# Substitutions in a minibinder against a DUF7426 domain-containing protein

The target is a DUF7426 domain-containing protein, or possibly one domain of it.

Target sequence: MATRYDDLDEHYDPDLYLPIDGVVYQIPAPPIAEVDRIRPFLWGDKSEEFDPQLEQAEVEKILGPAYMEMTTNSVPAPYVNHAGRTALIHFCSGPQGPELGRAHWAFAHLSERIDAPKLLAFMRAERDKKRNADAAREAVKADV

Starting binder sequence: MDLLDIDFEKIKSQKEVFKYILLFAKFLKKHGASKTIILFMYEDLSDLSGISEKELKKIVEEVL

Folding the sequences together gives this model.
């Protein structure tokens, strides 16, 4: 007796759904050949070859029809790029892709909390604190 | 602290913003993220803040 399973799409929707300003964009899941082509740039030994121009092309490609929908809706470029980067992570990072993509998407929630001058000042203070601690550690080694 | 359980409504200072950035960077490194995926974080931060991605990367990686 042959074994026959239900059609996979009866139980799973492999697409990614990204809400921007109240509109939900459907990002079609790429075919496996596309995932295999992209993965070395994200997780493999071709990561050094992933320059900004290639990134832009891959963002547009992974978003597929949603890219045109975002353009038609005048979605700001930073949001389009964030969506594309999220989709690249989500689809092309293996079993942990969905988790990493969700964490990356959630990163945009910081936008309302960022005060750039204060953030940069705090970051520089933490760097200086780290440098002072390292210098003190080296001074102790020199006395030994 | 689980990165996916962060309540962003409780982030009220730039110290807490930077703590989250460091936590996210550590999370990516723990999962073996490539330079490309880590760059995505800095690109988004640069877009959100106006601070150059190069300066963000330089400071964060020095503090880590």
């Amino acid at each position: 007796m042959a074994t026959r399973y239900d059609d996979l799409d009866e139980h799973y929707d492999p697409d990614l759904y990204l809400p921007i300003d109240g509109v939900v964009y459907q990002i079609p899941a790429p075919p496996i050949a596309e995932v295999d082509r992209i993965r070395p740039f994200l997780w493999g030994d071709k990561s050094e070859e992933f320059d900004p121009q290639l990134e832009q092309a891959e963002v547009e490609k992974i978003l597929g029809p949603a890219y045109m929908e975002m353009t038609t809706n005048s979605v700001p470029a930073p949001y389009v790029n964030h969506a594309g980067r999220t989709a690249l992570i989500h689809f092309c990072s293996g079993p942990q892709g969905p988790e990493l993509g969700r964490a990356h998407w959630a990163f945009a929630h910081l936008s309302e909390r960022i005060d750039a001058p204060k953030l940069l000042a705090f970051m520089r203070a933490e760097r200086d604190k780290k440098r002072n601690a390292d210098a003190a550690r080296e001074a102790v080694k020199a006395d030994v | 602290m689980d990165l996916l359980d962060i309540d962003f409504e409780k982030i009220k200072s730039q110290k807490e913003v930077f703590k989250y950035i460091l936590l996210f960077a550590k999370f990516l490194k723990k999962h073996g993220a490539s330079k490309t995926i880590i760059l995505f974080m800095y690109e988004d931060l640069s877009d959100l803040s106006g601070i150059s991605e190069k300066e963000l990367k330089k400071i964060v990686e020095e503090v880590l």

All structures and effects on binding described here are computed predictions rather than measurements.

## 1. V17F and F24Y

The predicted grip of the V17F/F24Y variant on the target tightens, and it becomes the incumbent. Both positions lie in the binder's first helix. V17 touches the target's R113 and L119, whereas phenylalanine reaches F107, L110, S111, I114 and L119. Y24 preserves the packing on target A103, H104 and F107, and adds L100 and a hydrogen bond to H104. Either the fuller nonpolar packing or the new hydroxyl could account for the gain.

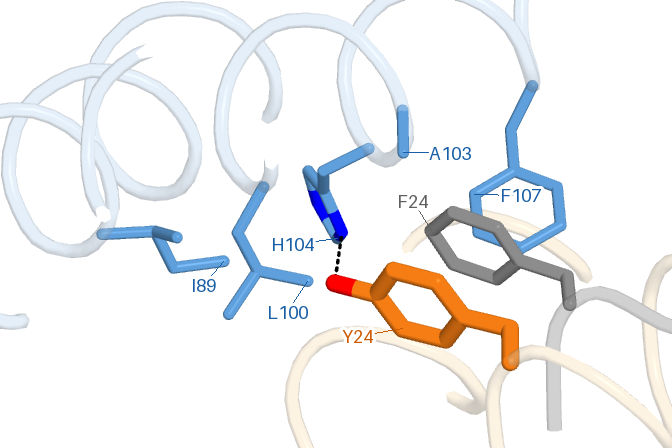
F24Y beside L100, A103, H104 and F107, with the old side chain in gray, the new one in orange and target residues in blue. In every panel, a dashed line is a polar contact in that particular model; only those that persist from model to model count as bonds in the text.

## 2. L4N

Against the target, L4N makes for a worse predicted binder. In the binder's N-terminal loop, leucine rests on the target's E99. Asparagine keeps that contact and forms hydrogen bonds with E99 and R102, while binder D2 comes near the like-charged E99. These exposed bonds may be poor compensation for losing a nonpolar side chain.

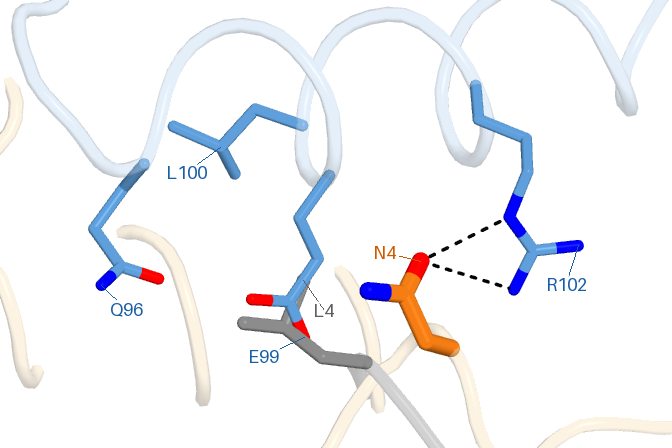
L4N with the target's Q96, E99, L100 and R102.

## 3. F40W and L48F

With F40W and L48F, binding is expected to stay level with the incumbent, which is retained. In the second helix, F40 sits among the target's L42, E55, R85, L88 and I89. Tryptophan keeps these, adds F50 and hydrogen-bonds to target E55. F48 retains target Y79 and A108 but trades F107 for H82. Both sites seem to accommodate larger rings, though opposing effects could cancel.

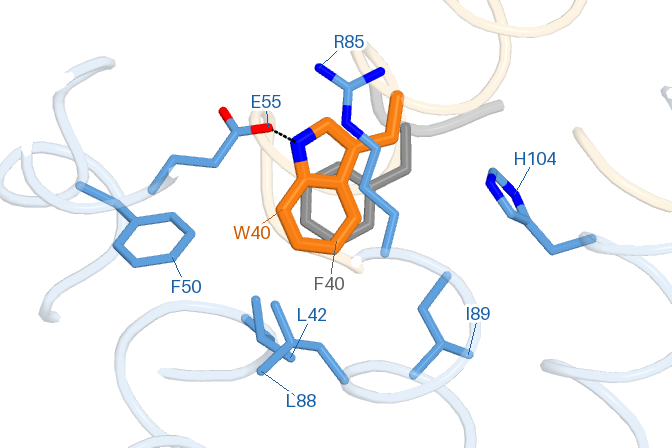
F40W among the target's L42, F50, E55, R85, L88 and I89.

## 4. I51L

Modelled binding after I51L remains comparable, and isoleucine stays. This residue, in the loop between the second and third helices, covers the target's A116, L119 and L120. Leucine loses L119 but holds the rest, suggesting that the patch tolerates a different branching pattern.

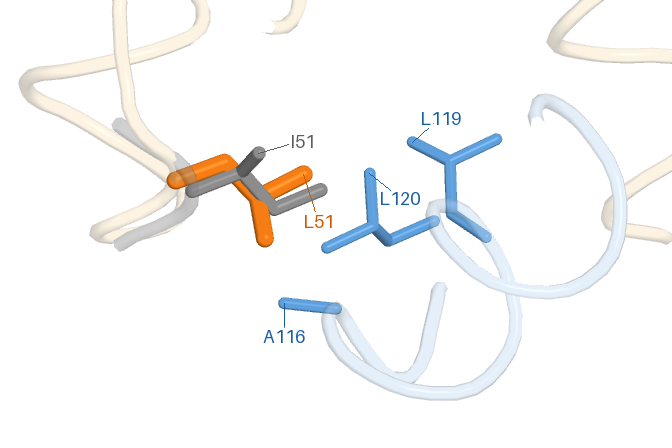
I51L against the target's A116, L119 and L120.

## 5. K15E and D44L

Against the incumbent, the K15E/D44L variant likely loses on binding. Position 15, in the first helix, touches the target's F122 with either charge. D44, in the second, hydrogen-bonds to target H82 and H104 and forms a salt bridge with R85, whereas leucine merely packs against H82 and F107. Removing this polar network is the more plausible cause, although the substitutions are not separated.

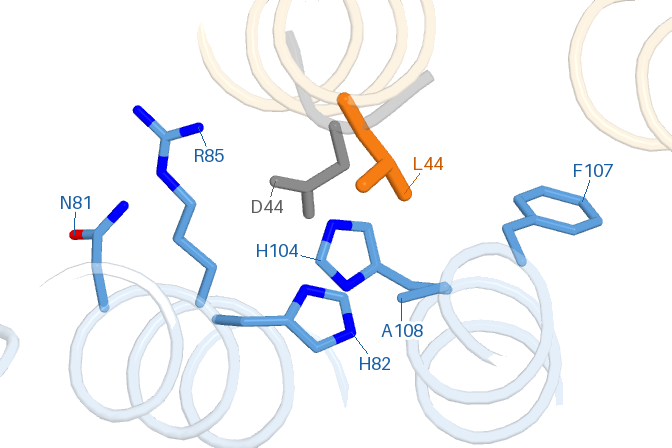
D44L with the target's H82, R85, H104 and F107.

## 6. I11P

The I11P variant probably binds the target far worse. In the N-terminal loop, I11 touches the target's L110 and makes a backbone hydrogen bond to R113. Proline keeps only the L110 contact, and the binder also loses the F8 backbone bond and E9 salt bridge to R113. The rigid ring may prevent the loop from settling around this arginine.

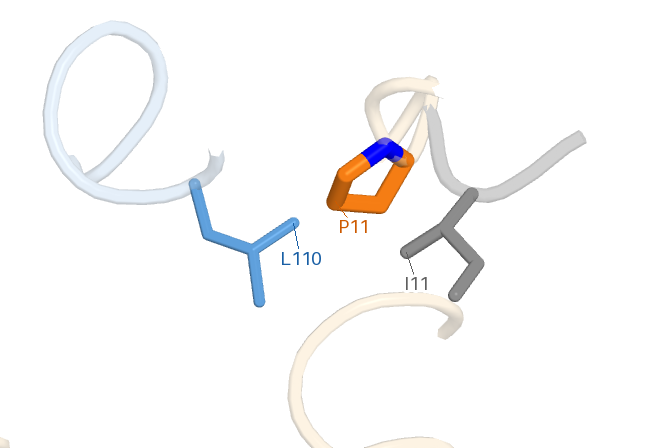
I11P beside the target's L110.

## 7. F8E and E55F

The modelled grip of the F8E/E55F variant loosens sharply. The loop residue F8 lies on the target's R102, A106 and L110 and bonds through its backbone to R113, while glutamate touches only H109. In the third helix, replacing binder E55 preserves packing on target L120 but removes a salt bridge to R124. Binder E9 also loses its bridge to R113. Lost aromatic packing and lost charge pairing could both contribute.

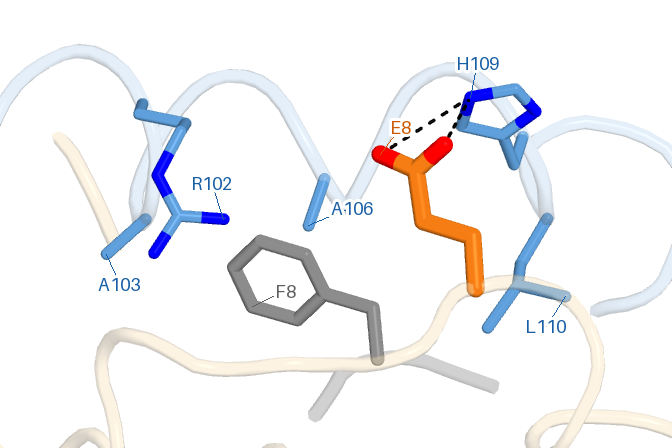
F8E near the target's R102, A106, H109 and L110.

## 8. D44T

D44T makes for a weaker binder in the prediction. Threonine hydrogen-bonds to the target's R85 and H104, but lacks aspartate's salt bridge and its bond to H82. Binder Y24 also loses its bond to H104. Taken with the leucine variant, this suggests that the site needs a carboxylate, and that polarity alone is insufficient.

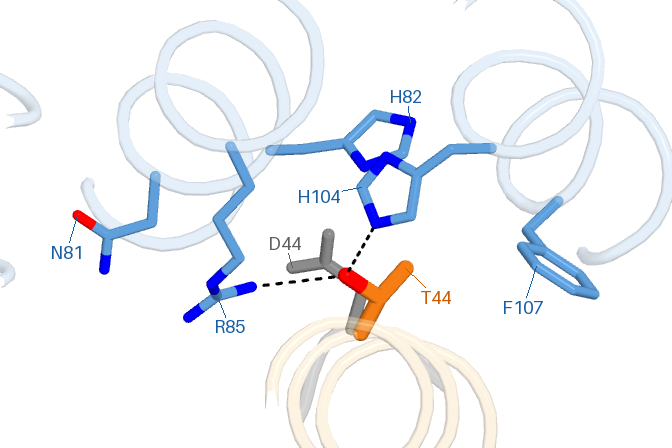
D44T with the target's H82, R85 and H104.

## 9. L3I

Once L3I is introduced, binding is expected to increase, and this variant becomes the incumbent. Near the binder's N-terminus, leucine packs against the target's A103, which isoleucine only grazes. Elsewhere, binder L48 exchanges target F107 for H82, and binder F8 leaves L110. The contacts do not explain the gain.

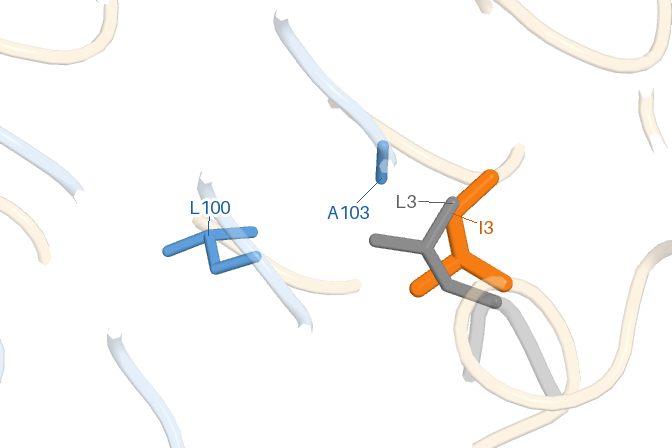
L3I near the target's L100 and A103.

## 10. E62D

Predicted binding after E62D remains comparable, so glutamate is kept. In the third helix, the shorter aspartate stops packing against the target's R131 but preserves the salt bridge to it and the contact with R127. Either length of acid appears adequate here.

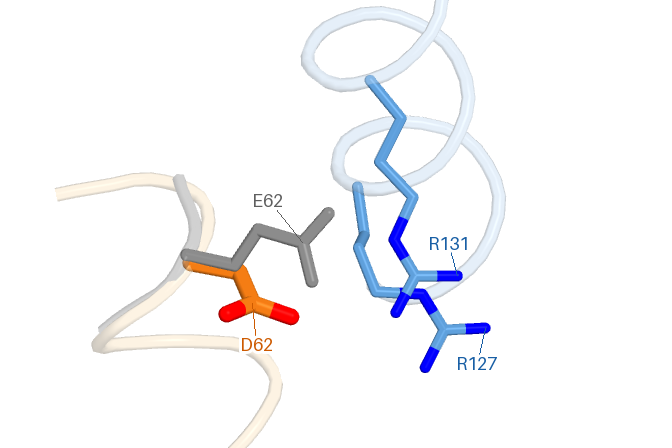
E62D beside the target's R127 and R131.

## 11. K15E and T36V

The K15E/T36V variant likely loses to the incumbent on binding. Position 15 again keeps its contact with the target's F122. Early in the second helix, T36 hydrogen-bonds to the backbone of target F41, while the similarly sized valine only packs against L42, S47 and F50. The missing hydroxyl may matter, but K15E is common to this variant and the weaker fifth one, so the charge reversal may also be responsible.

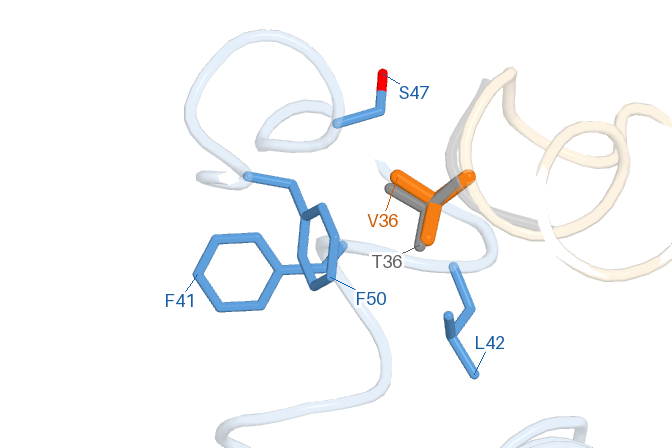
T36V among the target's F41, L42, S47 and F50.

## 12. S34I and L48K

The S34I/L48K variant binds much more weakly, in all probability. S34, in the loop before the second helix, hydrogen-bonds to the backbone of the target's F41 and L42; isoleucine offers only packing on L42 and W43. K48 abandons target Y79, H82 and A108 for S111 and a salt bridge with E112. That charge pair apparently cannot offset the lost backbone bonds and nonpolar packing, whose separate costs are unknown.

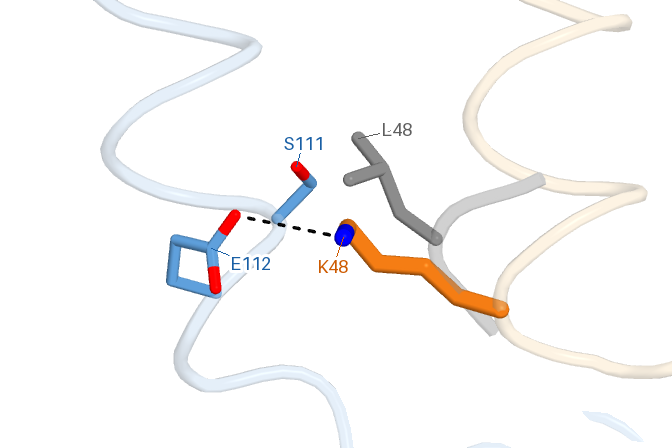
L48K with the target's S111 and E112, the old binder laid onto the new pose.

## 13. L48V

The computed grip of the L48V variant loosens greatly. Leucine reaches the target's Y79, H82 and A108, whereas valine touches only A108 and S111. Binder D44 also loses its packing on target H104. Valine is probably too short to span the site, and its branching is less suited to a helix, so nonpolar character alone seems insufficient.

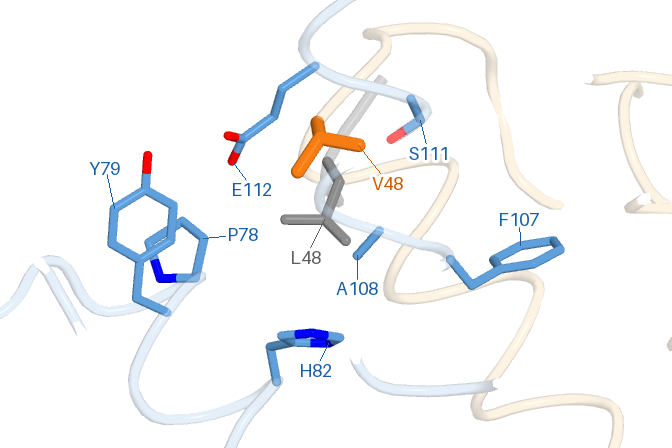
L48V near the target's Y79, H82, A108 and S111.

## 14. L39I, M41R and E43D

Together, L39I, M41R and E43D make for a far worse predicted binder. All lie in the second helix. In the incumbent, L39 has no stable target contact, M41 rests on the target's F107, and E43 forms a salt bridge with R85. The variant cannot be placed reliably on the target, so its contacts are unknown. Burying arginine beside F107 is a plausible liability, but no substitution is isolated.

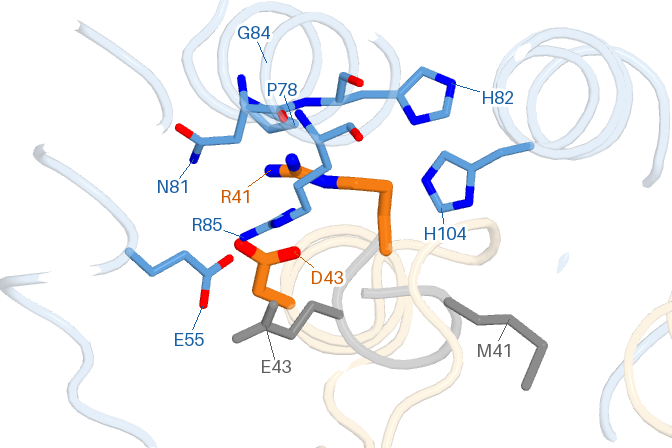
M41R and E43D near the target's E55, H82, R85 and H104, with the variant laid onto the earlier design's pose.

## 15. I11E, F17V and Y24R

With I11E, F17V and Y24R, binding is expected to decrease relative to the incumbent. E11 gives up the target's L110 and the backbone bond to R113, touching F122 instead. V17 loses target F107, S111 and I114, while R24 loses L100 and H104. The decline is consistent with the value of aromatic residues at 17 and 24, although I11E could also cause it.

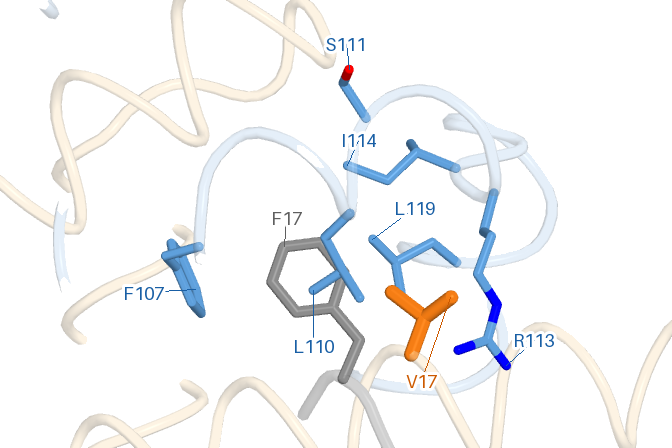
F17V among the target's F107, L110, S111, R113, I114 and L119.

## 16. Q14P, I37L and D47N

Modelled binding improves after Q14P, I37L and D47N, and all are carried into the new incumbent. At the start of the first helix, Q14 touches the target's K118, L119 and F122, whereas proline touches I114 and K118. In the second helix, L37 keeps target L42, W43 and I89, and N47 gives up a salt bridge to R85, only brushing it and P78. Proline often suits a helix's first turn and may stabilize it, but the contacts do not identify the source of the gain.

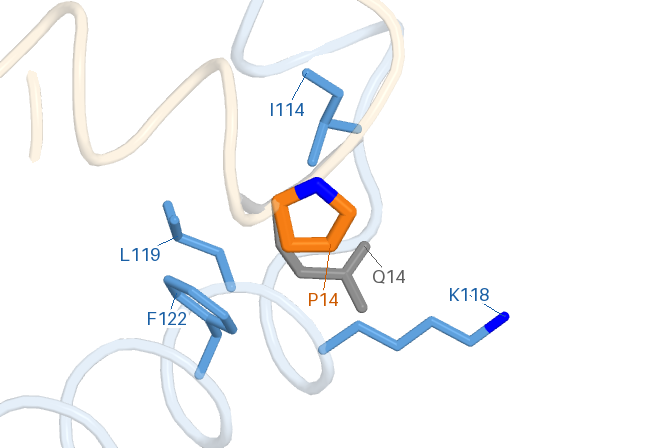
Q14P near the target's I114, K118, L119 and F122.

## 17. S13T

Against the incumbent, S13T likely ties on binding and is not adopted. Both serine and threonine at this loop position only skim the target's I114, so the added methyl group presumably has little to engage.

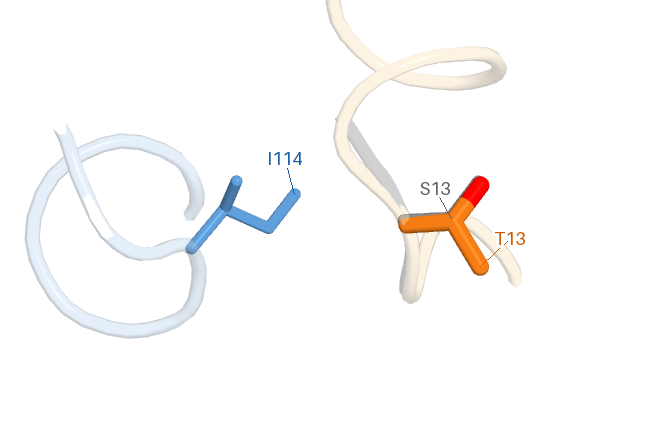
S13T beside the target's I114.

## 18. L48F, S49T and V63F

The L48F/S49T/V63F variant probably binds about as well as the incumbent, which stands. F48 adds the target's P78 and S111 but loses F107, and position 49 remains marginal to the interface. Near the C-terminus, F63 extends valine's contact with target R127 to E126 and K130. These additions may be offset by binder I51 leaving A116 and L119.

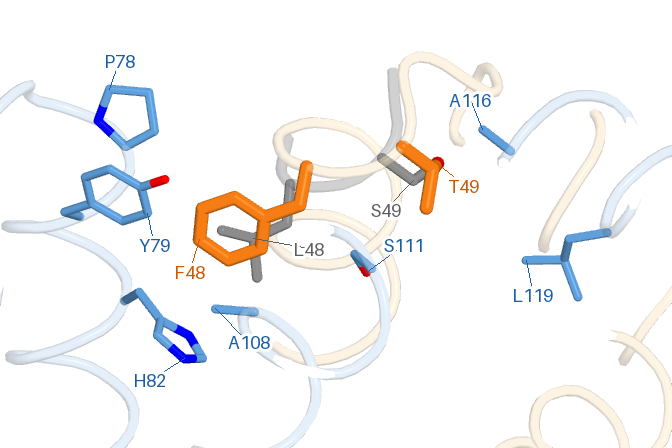
L48F and S49T near the target's P78, Y79, H82, A108, S111, A116 and L119.

## 19. L48F and V63F

The predicted grip of the L48F/V63F variant neither tightens nor loosens, and the incumbent is kept. F48 again trades the target's F107 for P78, and F63 again reaches E126 and K130. Omitting S49T thus makes little apparent difference, and the larger rings together bring no clear benefit.

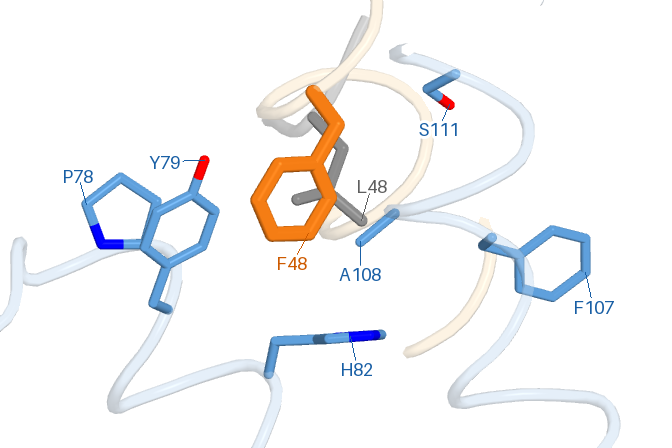
L48F among the target's P78, Y79, H82, F107 and A108.

## What the target asks of a binder

The best design is the sixteenth variant, carrying L3I, Q14P, V17F, F24Y, I37L and D47N. It is predicted to bind far better than the starting design, with a confidently modelled interface.

Final binder sequence: MDILDIDFEKIKSPKEFFKYILLYAKFLKKHGASKTLILFMYEDLSNLSGISEKELKKIVEEVL

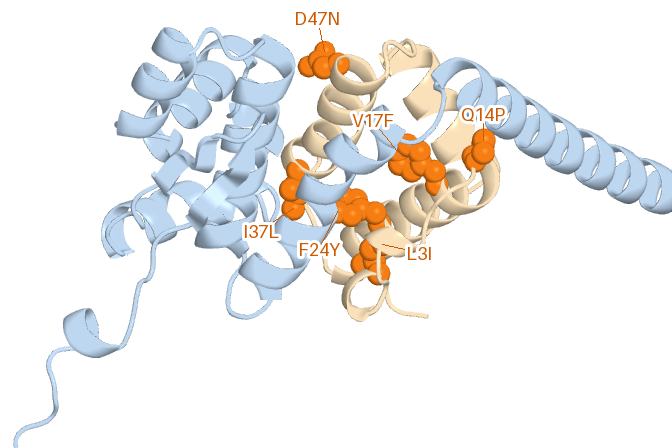
The final complex, with the target in pale blue, the binder in pale orange and side chains that differ from the start as orange spheres.

The predictions favor broad nonpolar coverage of the target surface from L100 to L119, supplied by binder F8, F17 and Y24, with the tyrosine also bonding to H104. Binder L37 and an aromatic residue at 40 cover the target's L42 and I89. Position 48 appears to need a nonpolar side chain long enough to reach target Y79 and H82, such as leucine or phenylalanine.

Among polar contacts, the clearest preference is for aspartate at binder position 44, facing target H82, R85 and H104. The models also support an N-terminal loop able to engage target R113 and, less certainly, small hydroxyl-bearing residues at 34 and 36 against the target backbone. Binder positions 13, 51 and 62 tolerate the conservative substitutions tried.

The predictions disfavor asparagine at 4, proline at 11, threonine at 44 and valine at 48. Charges in place of the packing residues at 8, 11, 24, 41 and 48 also seem best avoided, although each appears only alongside other substitutions.